# Stepwise mutation of a minibinder against an OmpA-like domain

The target was an OmpA-like domain-containing protein from Mycobacterium heckeshornense.

Target sequence: MPLPTTHVFHHPFQPHPRGHRTLKQGGLIHREHPTHITVNGYSDNTGDDAVNVSLSDNRANSVADFLIAKGVTGDRITAKGMGAANPVAGNDTPEGRARNRRVEIVVS

Starting binder sequence: EDIDVNDVKGITIFIPPEKPYGSDSYYTPAYIIIEADGKKYEAYANLYVRNKNGKYSYEIPPNIPAKEIQ

Predicted complex (target, then binder):
């Protein structure tokens, strides 16, 4: 899986991206039936455990706060920092650590 | 043309390390995996990041072009 480039301000000017479908942000927000949204933040395993929990908690709450600001009712969201728990890749390579530094939004 | 919003089961956002000693706001590239209707999609987006005294907030773009992956 390729990681993003470092060109933060480069945006494609293509009006019709081939083979792409669009996720509209409202899809997380405007569901017809009450669903629950769980936002789990994760770190890699470098550094202190307490720091990693705090960092991942900030990631999770920031995404949750963004969704609330966009219209998701706050009682529909649970956000939690998980620190270095549940790695999805090895922590002994930079690529694996990049995969572990993530926020997971789960709709149930 | 759009991913059916009622089919989204999960979104994973891969975020580079935060920048604690720089500008109070910046863009960061993010890789995103979307699971919907038994399919997976990948997308790339620039998140707008604000840092207020160690508290980070992220603005996610309103429309995210995504490509189905195998």

All structures and outcomes described here were computed predictions, and none was measured.

## 1. Y58F

Y58F gave weaker predicted binding than the starting design, which remained the reference (the best design so far). Binder Y58 had packed against target R59 and S62 and hydrogen-bonded to S62 through its backbone. Phenylalanine kept only the S62 packing, suggesting that the hydroxyl helped indirectly to position this strand against the target helix.

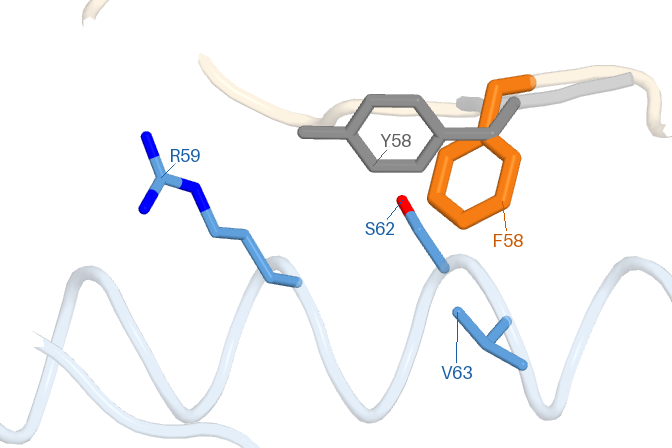
Y58F is shown with the old side chain in gray, the new one in orange, and target R59, S62 and V63 in blue. Each close-up shows one of several predicted models, with close polar atoms joined by dashes; the discussion ignores those that don't recur across predictions.

## 2. P62E

P62E improved the modelled interface and was carried forward. This loop position retained its backbone hydrogen bond with target Q25, while glutamate added a hydrogen bond to the target G26 backbone and a salt bridge with target K70. Binder I64 also gained packing on target L23 and Q25. The benefit probably came from a carboxylate reaching polar partners that proline could not engage.

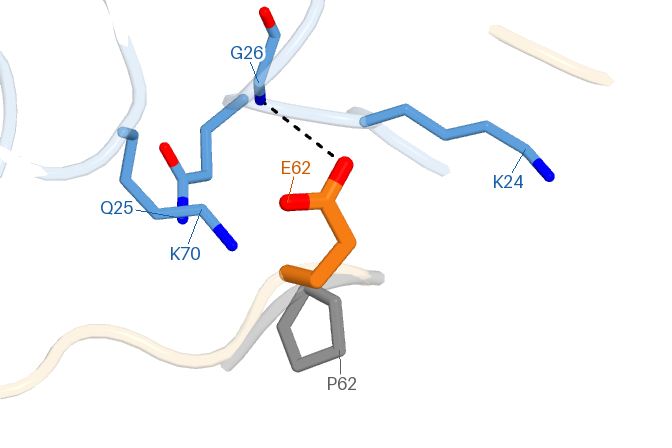
P62E is shown with target K24, Q25, G26 and K70.

## 3. P65K

Predicted binding was essentially unchanged by P65K, which was not retained. Proline had rested against target F13, whereas lysine only grazed target H20, R21 and T22. Backbone hydrogen bonds from binder V5, N6 and V8 to target R31 also disappeared. The contacts did not explain why these losses cost so little.

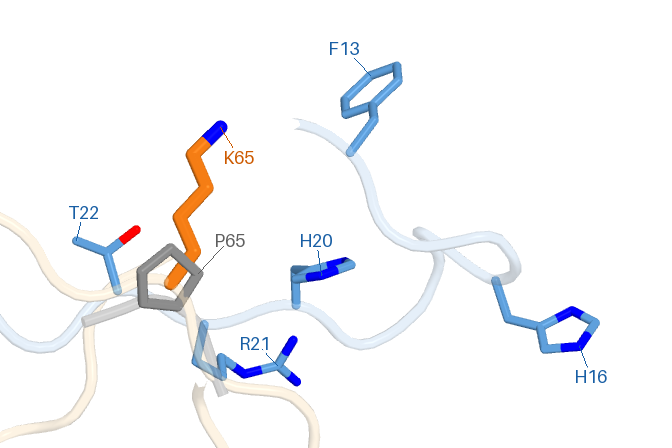
P65K is shown with target F13, H16, H20, R21 and T22.

## 4. N46V+I64F+K67Q

With N46V+I64F+K67Q, the modelled interface deteriorated, and the reference stood. Binder N46 had packed on target F9 and bonded to its backbone, I64 had paired with the target L23 backbone and packed on L23 and Q25, and K67 had lain against target H20. The binder shifted, and none of the replacements held a stable contact. Loss of the asparagine amide or the bulk of phenylalanine could have contributed, but no mutation was isolated.

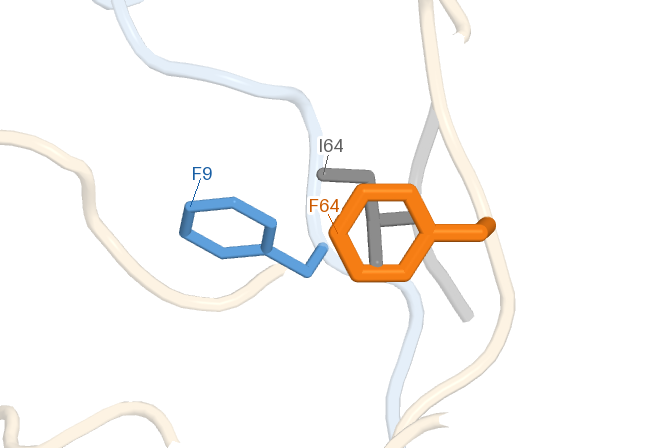
I64F is shown with target F9, with the old binder superimposed on the new pose.

## 5. V8E+G54L+S57L

V8E+G54L+S57L made predicted binding far weaker and was discarded. In the reference, the binder V8 backbone bonded to target R31, while binder G54 and S57 lay at the margins of target N58 and S62, respectively. The variant could not be placed reliably on the target, so its contacts offered no way to apportion the damage.

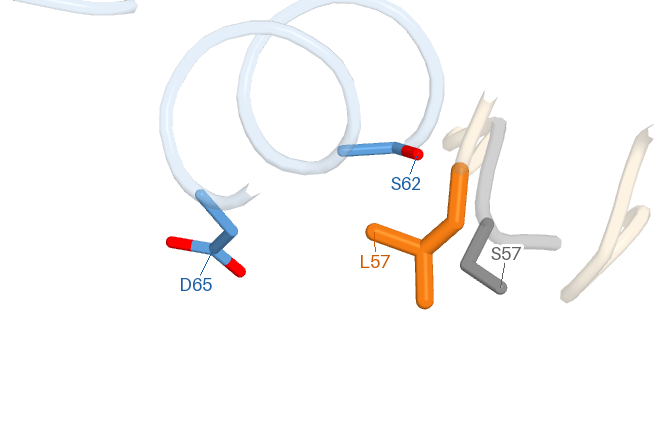
S57L is shown with target S62 and D65, with the variant superimposed on the earlier pose.

## 6. V8K

Predicted binding was far weaker with V8K alone, and the reference was kept. Where valine had made a backbone hydrogen bond to target R31, lysine again left the binder without a dependable placement. This loop position may need a small nonpolar side chain, an inference also consistent with the glutamate variant in step 5.

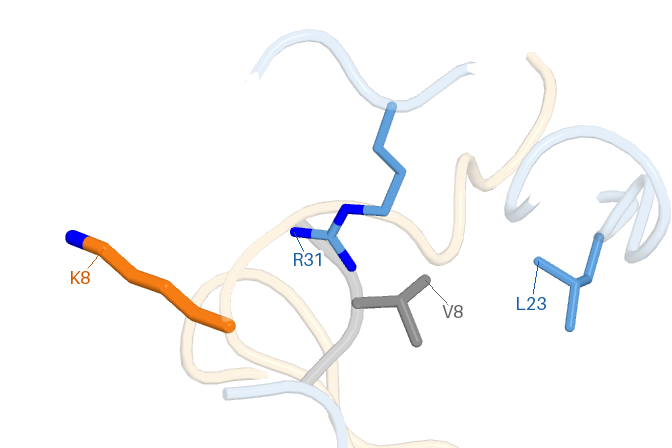
V8K is shown with target L23 and R31, with the variant superimposed on the earlier pose.

## 7. I15W

I15W caused a large deterioration of the modelled interface and was dropped. Tryptophan kept the backbone pairing with target R101, and added packing on target R59 and V103 and a backbone hydrogen bond to R59. However, binder I3 lost its packing on target T22, and binder V5 and N6 lost their bonds to target R31. Accommodating the large ring just beyond the binder's first strand may have disturbed the fit elsewhere.

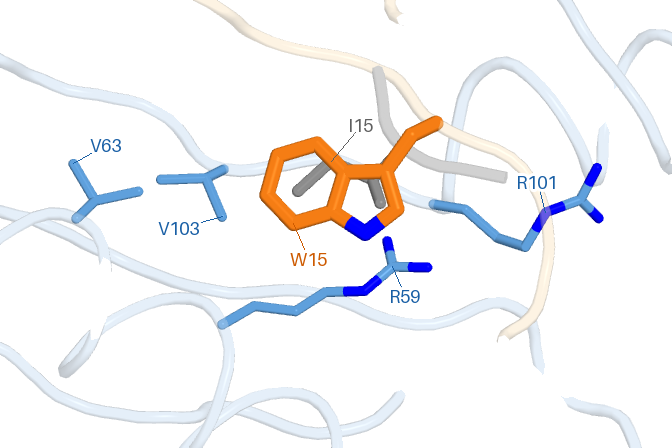
I15W is shown with target R59, V63, R101 and V103.

## 8. V5P

V5P left predicted binding about the same and was not adopted. Valine had packed on target G27, L28 and R31, with a backbone bond to R31, and proline kept only the G27 contact. Binder E62 lost its bond to target G26 and replaced binder I64 in packing on target Q25, while binder N46 gained packing on target V8. These changes may have roughly cancelled.

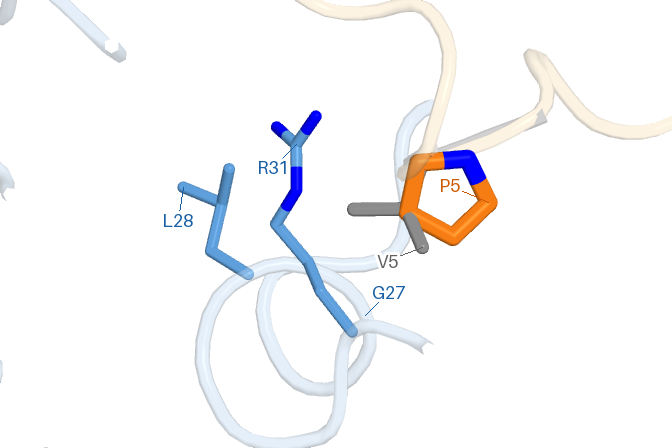
V5P is shown with target G27, L28 and R31.

## 9. I15Y

The modelled interface deteriorated sharply with I15Y, so isoleucine stayed. Tyrosine preserved the backbone pairing with target R101 and added packing on target R59, R102 and V103. Farther away, binder P29 lost contact with target H7 and V8, and binder N46 lost its bond to target F9. Both aromatic replacements thus gained local contacts while losing distant ones, suggesting that they were too bulky for this site.

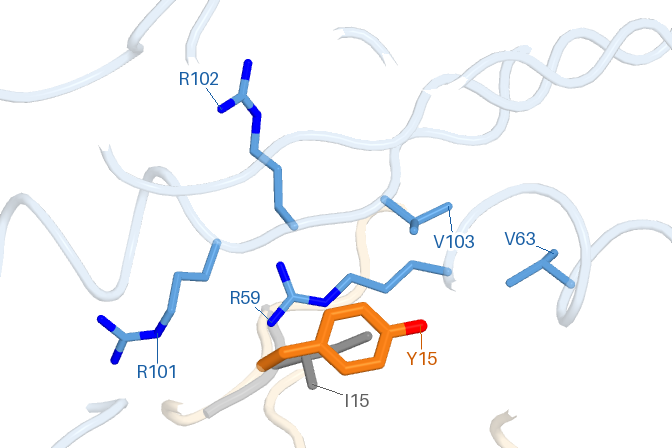
I15Y is shown with target R59, V63, R101, R102 and V103.

## 10. G10K+S57L+N63E

Predicted binding was stronger with G10K+S57L+N63E, which joined P62E in the new reference. Binder G10 had scarcely reached the target, whereas lysine packed on target E104 and V106 and formed a salt bridge with E104. At binder position 63, glutamate turned glancing contacts into packing on target T22 and K24. Binder L57, like serine, only brushed target S62, and binder I64 lost its packing on target Q25. Longer side chains reaching across the paired strands plausibly explained the gain, although no mutation could be credited individually.

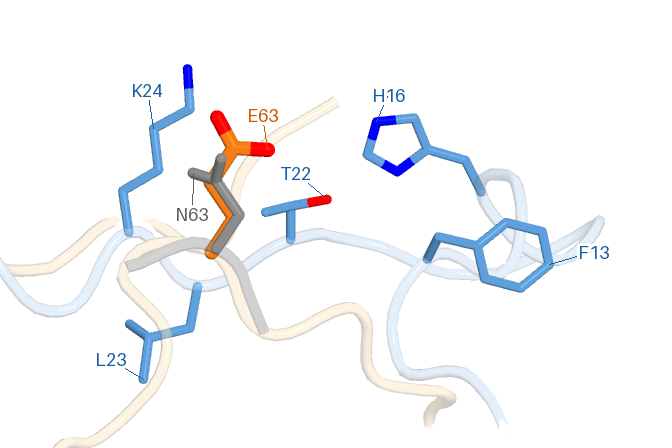
N63E is shown with target F13, H16, T22, L23 and K24.

## 11. Y56F

Y56F made no appreciable difference to the modelled interface and was set aside. Both residues hydrogen-bonded to target N58 and S62 through the binder backbone, which probably made the tyrosine hydroxyl dispensable.

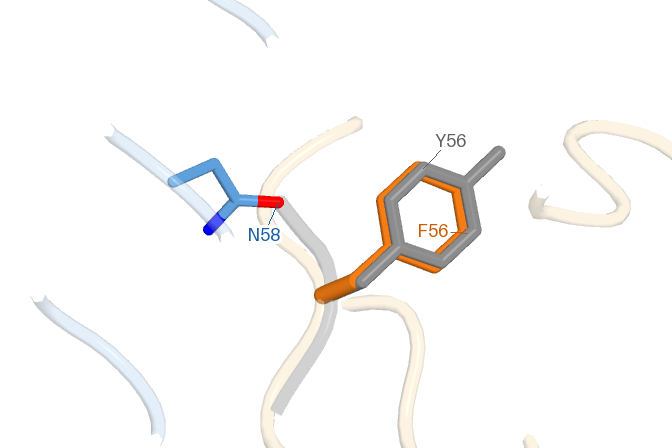
Y56F is shown with target N58.

## 12. V5P

On the updated reference, V5P again left predicted binding similar, and valine was retained. Proline kept the packing on target G27, lost that on L28 and gained a backbone bond to target R31. Binder I64 also stopped packing on target L23. The loop appeared to tolerate proline's restricted backbone without benefiting from it.

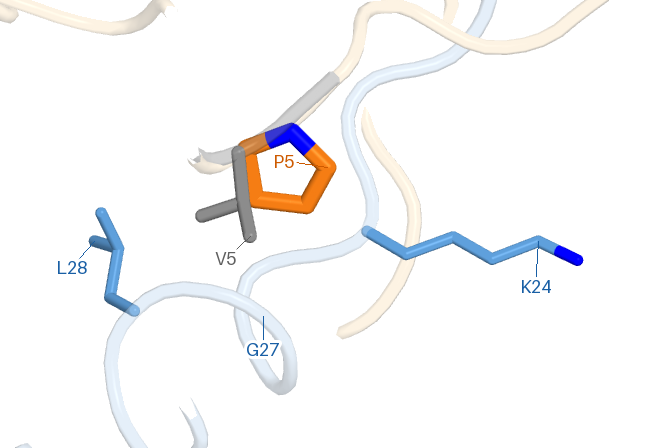
V5P is shown with target K24, G27 and L28.

## 13. Y44R

The modelled interface held level with Y44R, which was not carried forward. Tyrosine had bonded to the target P2 backbone and packed on target F9, while arginine merely skimmed target V8. Binder E62 also lost its bond to target G26. No new contact accounted for this tolerance.

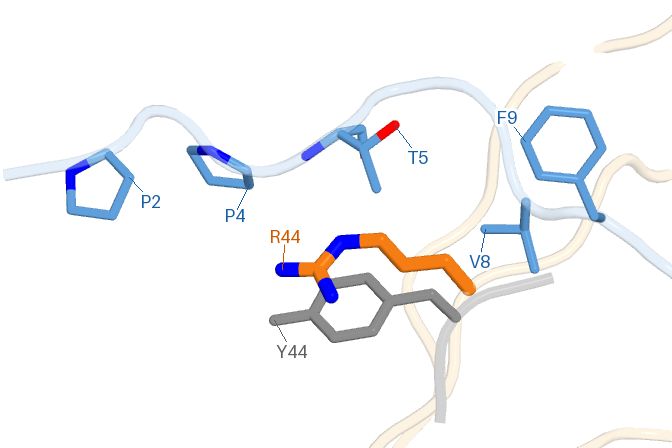
Y44R is shown with target P2, P4, T5, V8 and F9.

## 14. K55Y

K55Y yielded comparable predicted binding, leaving the reference in place. Lysine had made little contact with target N58. Tyrosine packed on it and bonded to the target S62 backbone, and binder Y56 gained N58 packing as well. Why these additions brought no advantage was not evident from the contacts.

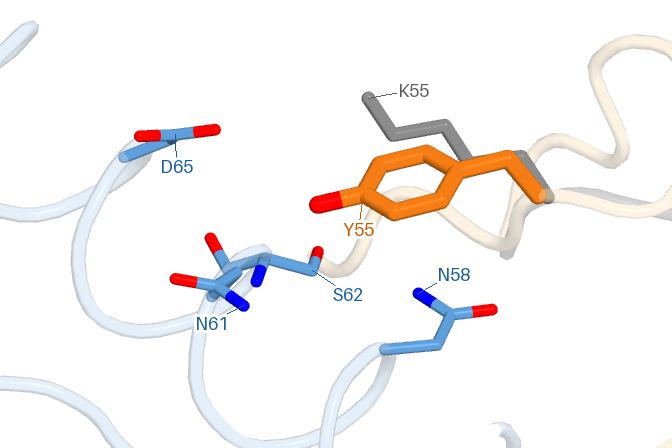
K55Y is shown with target N58, N61, S62 and D65.

## 15. K67H

With K67H, predicted binding stayed about level, and lysine was kept. Packing on target H20 gave way to marginal contact with target G19 and H20, suggesting that this side chain near the binder's C-terminus contributed little.

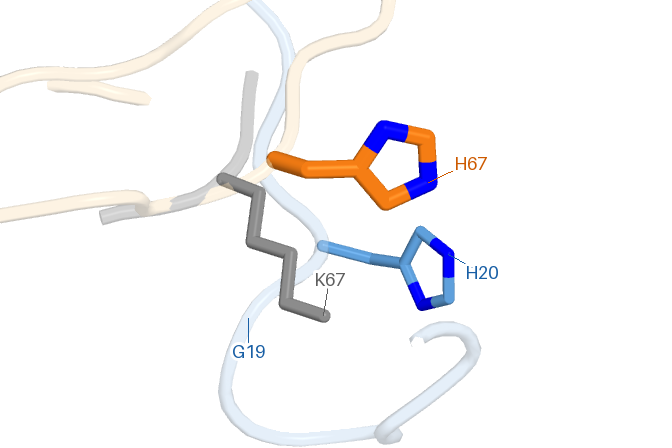
K67H is shown with target G19 and H20.

## 16. V5P+Y56F+L57G

V5P+Y56F+L57G weakened predicted binding and was discarded. Binder P5 again exchanged packing on target L28 for a backbone bond to target R31. Binder F56 kept its backbone bond to target N58 but lost the one to S62, a residue that binder position 57 hardly contacted before or after. Binder V8 gained packing on target L28, and binder I11 lost it on target L23. Because V5P and Y56F had each been neutral, glycine may have loosened the strand, although a combined effect could not be excluded.

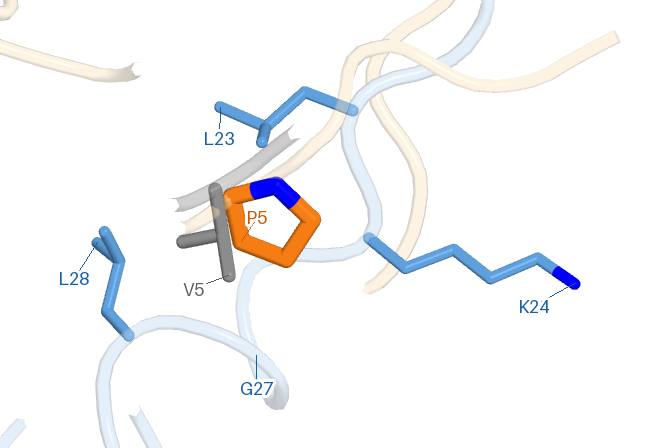
V5P is shown with target L23, K24, G27 and L28.

## 17. I34D

Far weaker predicted binding followed I34D, and the reference was unchanged. Isoleucine had packed against target L23, whereas aspartate found no lasting partner. Binder I11 and P17 lost packing on target I105 and R101, respectively, and binder Y58 lost its bond to target S62, although binder Y44 gained packing on target F13. Placing a charge at a hydrophobic contact probably disrupted the surrounding fit.

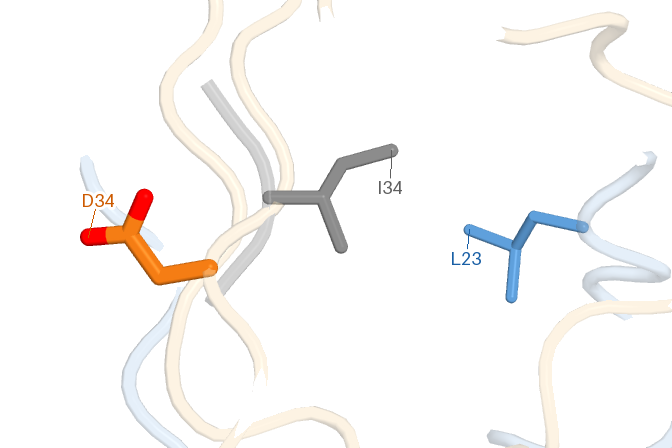
I34D is shown with target L23.

## 18. I3Y

The modelled interface deteriorated with I3Y, which was not kept. Isoleucine had packed along target R21, T22 and L23 and paired with the T22 backbone, but tyrosine only grazed R21. Binder E1 lost its backbone bond to target T22, and binder D2 lost its packing and salt bridge with target K24. A salt bridge did form between binder D37 and target R21. The larger ring appeared to dislodge the binder's N-terminal segment.

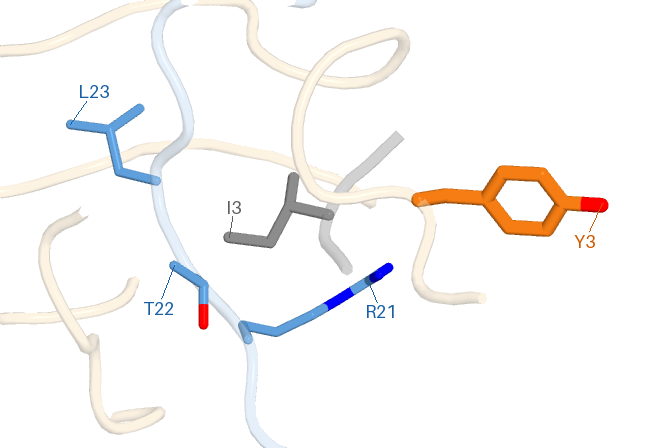
I3Y is shown with target R21, T22 and L23.

## 19. Y56H

Y56H left predicted binding much as it was and was not adopted. Histidine kept the backbone bond to target S62 but lost that to N58. Binder I15 gained packing on target R59, R101 and R102, while binder P17 lost it on R101. Together with Y56F, this suggested that the type of ring at position 56 mattered little.

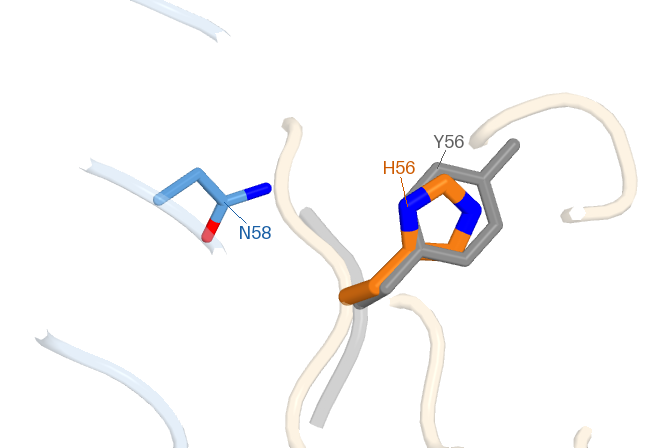
Y56H is shown with target N58.

## Final design and the target's preferences

The best design was the reference established in step 10, carrying G10K+S57L+P62E+N63E. Its interface was modelled with confidence, and its predicted binding was far stronger than that of the starting design.

Final binder sequence: EDIDVNDVKKITIFIPPEKPYGSDSYYTPAYIIIEADGKKYEAYANLYVRNKNGKYLYEIPEEIPAKEIQ

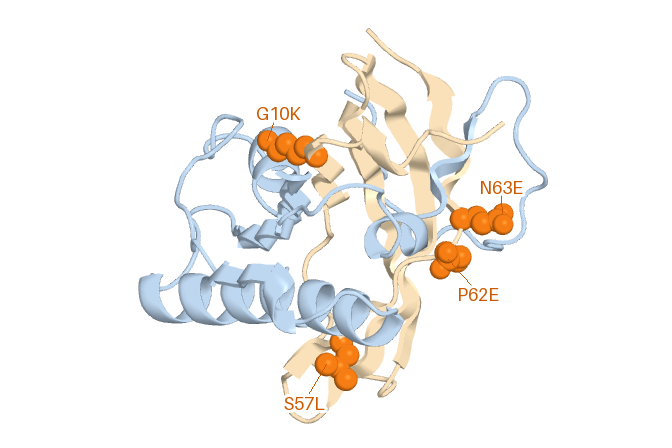
The final complex is shown with the target in pale blue, the binder in pale orange and the side chains that differ from the start as orange spheres.

The predictions favored a binder that paired its backbone with two target segments: binder residues 9 to 15 ran along target R101 to V107, and binder residues 1, 3, 62, 64 and 66 engaged target R21 to Q25. On this framework, the clearest gain came from glutamate at binder position 62, facing target G26 and K70. Lysine at position 10 beside target E104 and glutamate at position 63 beside target K24 were favored as a set with leucine at position 57.

The predictions also favored keeping aliphatic side chains at binder I3, V8, I15 and I34, and tyrosine at position 58. Binder positions 5, 44, 55, 56, 65 and 67 tolerated the single mutations tried, without benefit. Changes to avoid, on this computed evidence, were aromatic rings at positions 3 and 15, charged residues such as lysine at 8 and aspartate at 34, the combination N46V+I64F+K67Q, and possibly glycine at 57.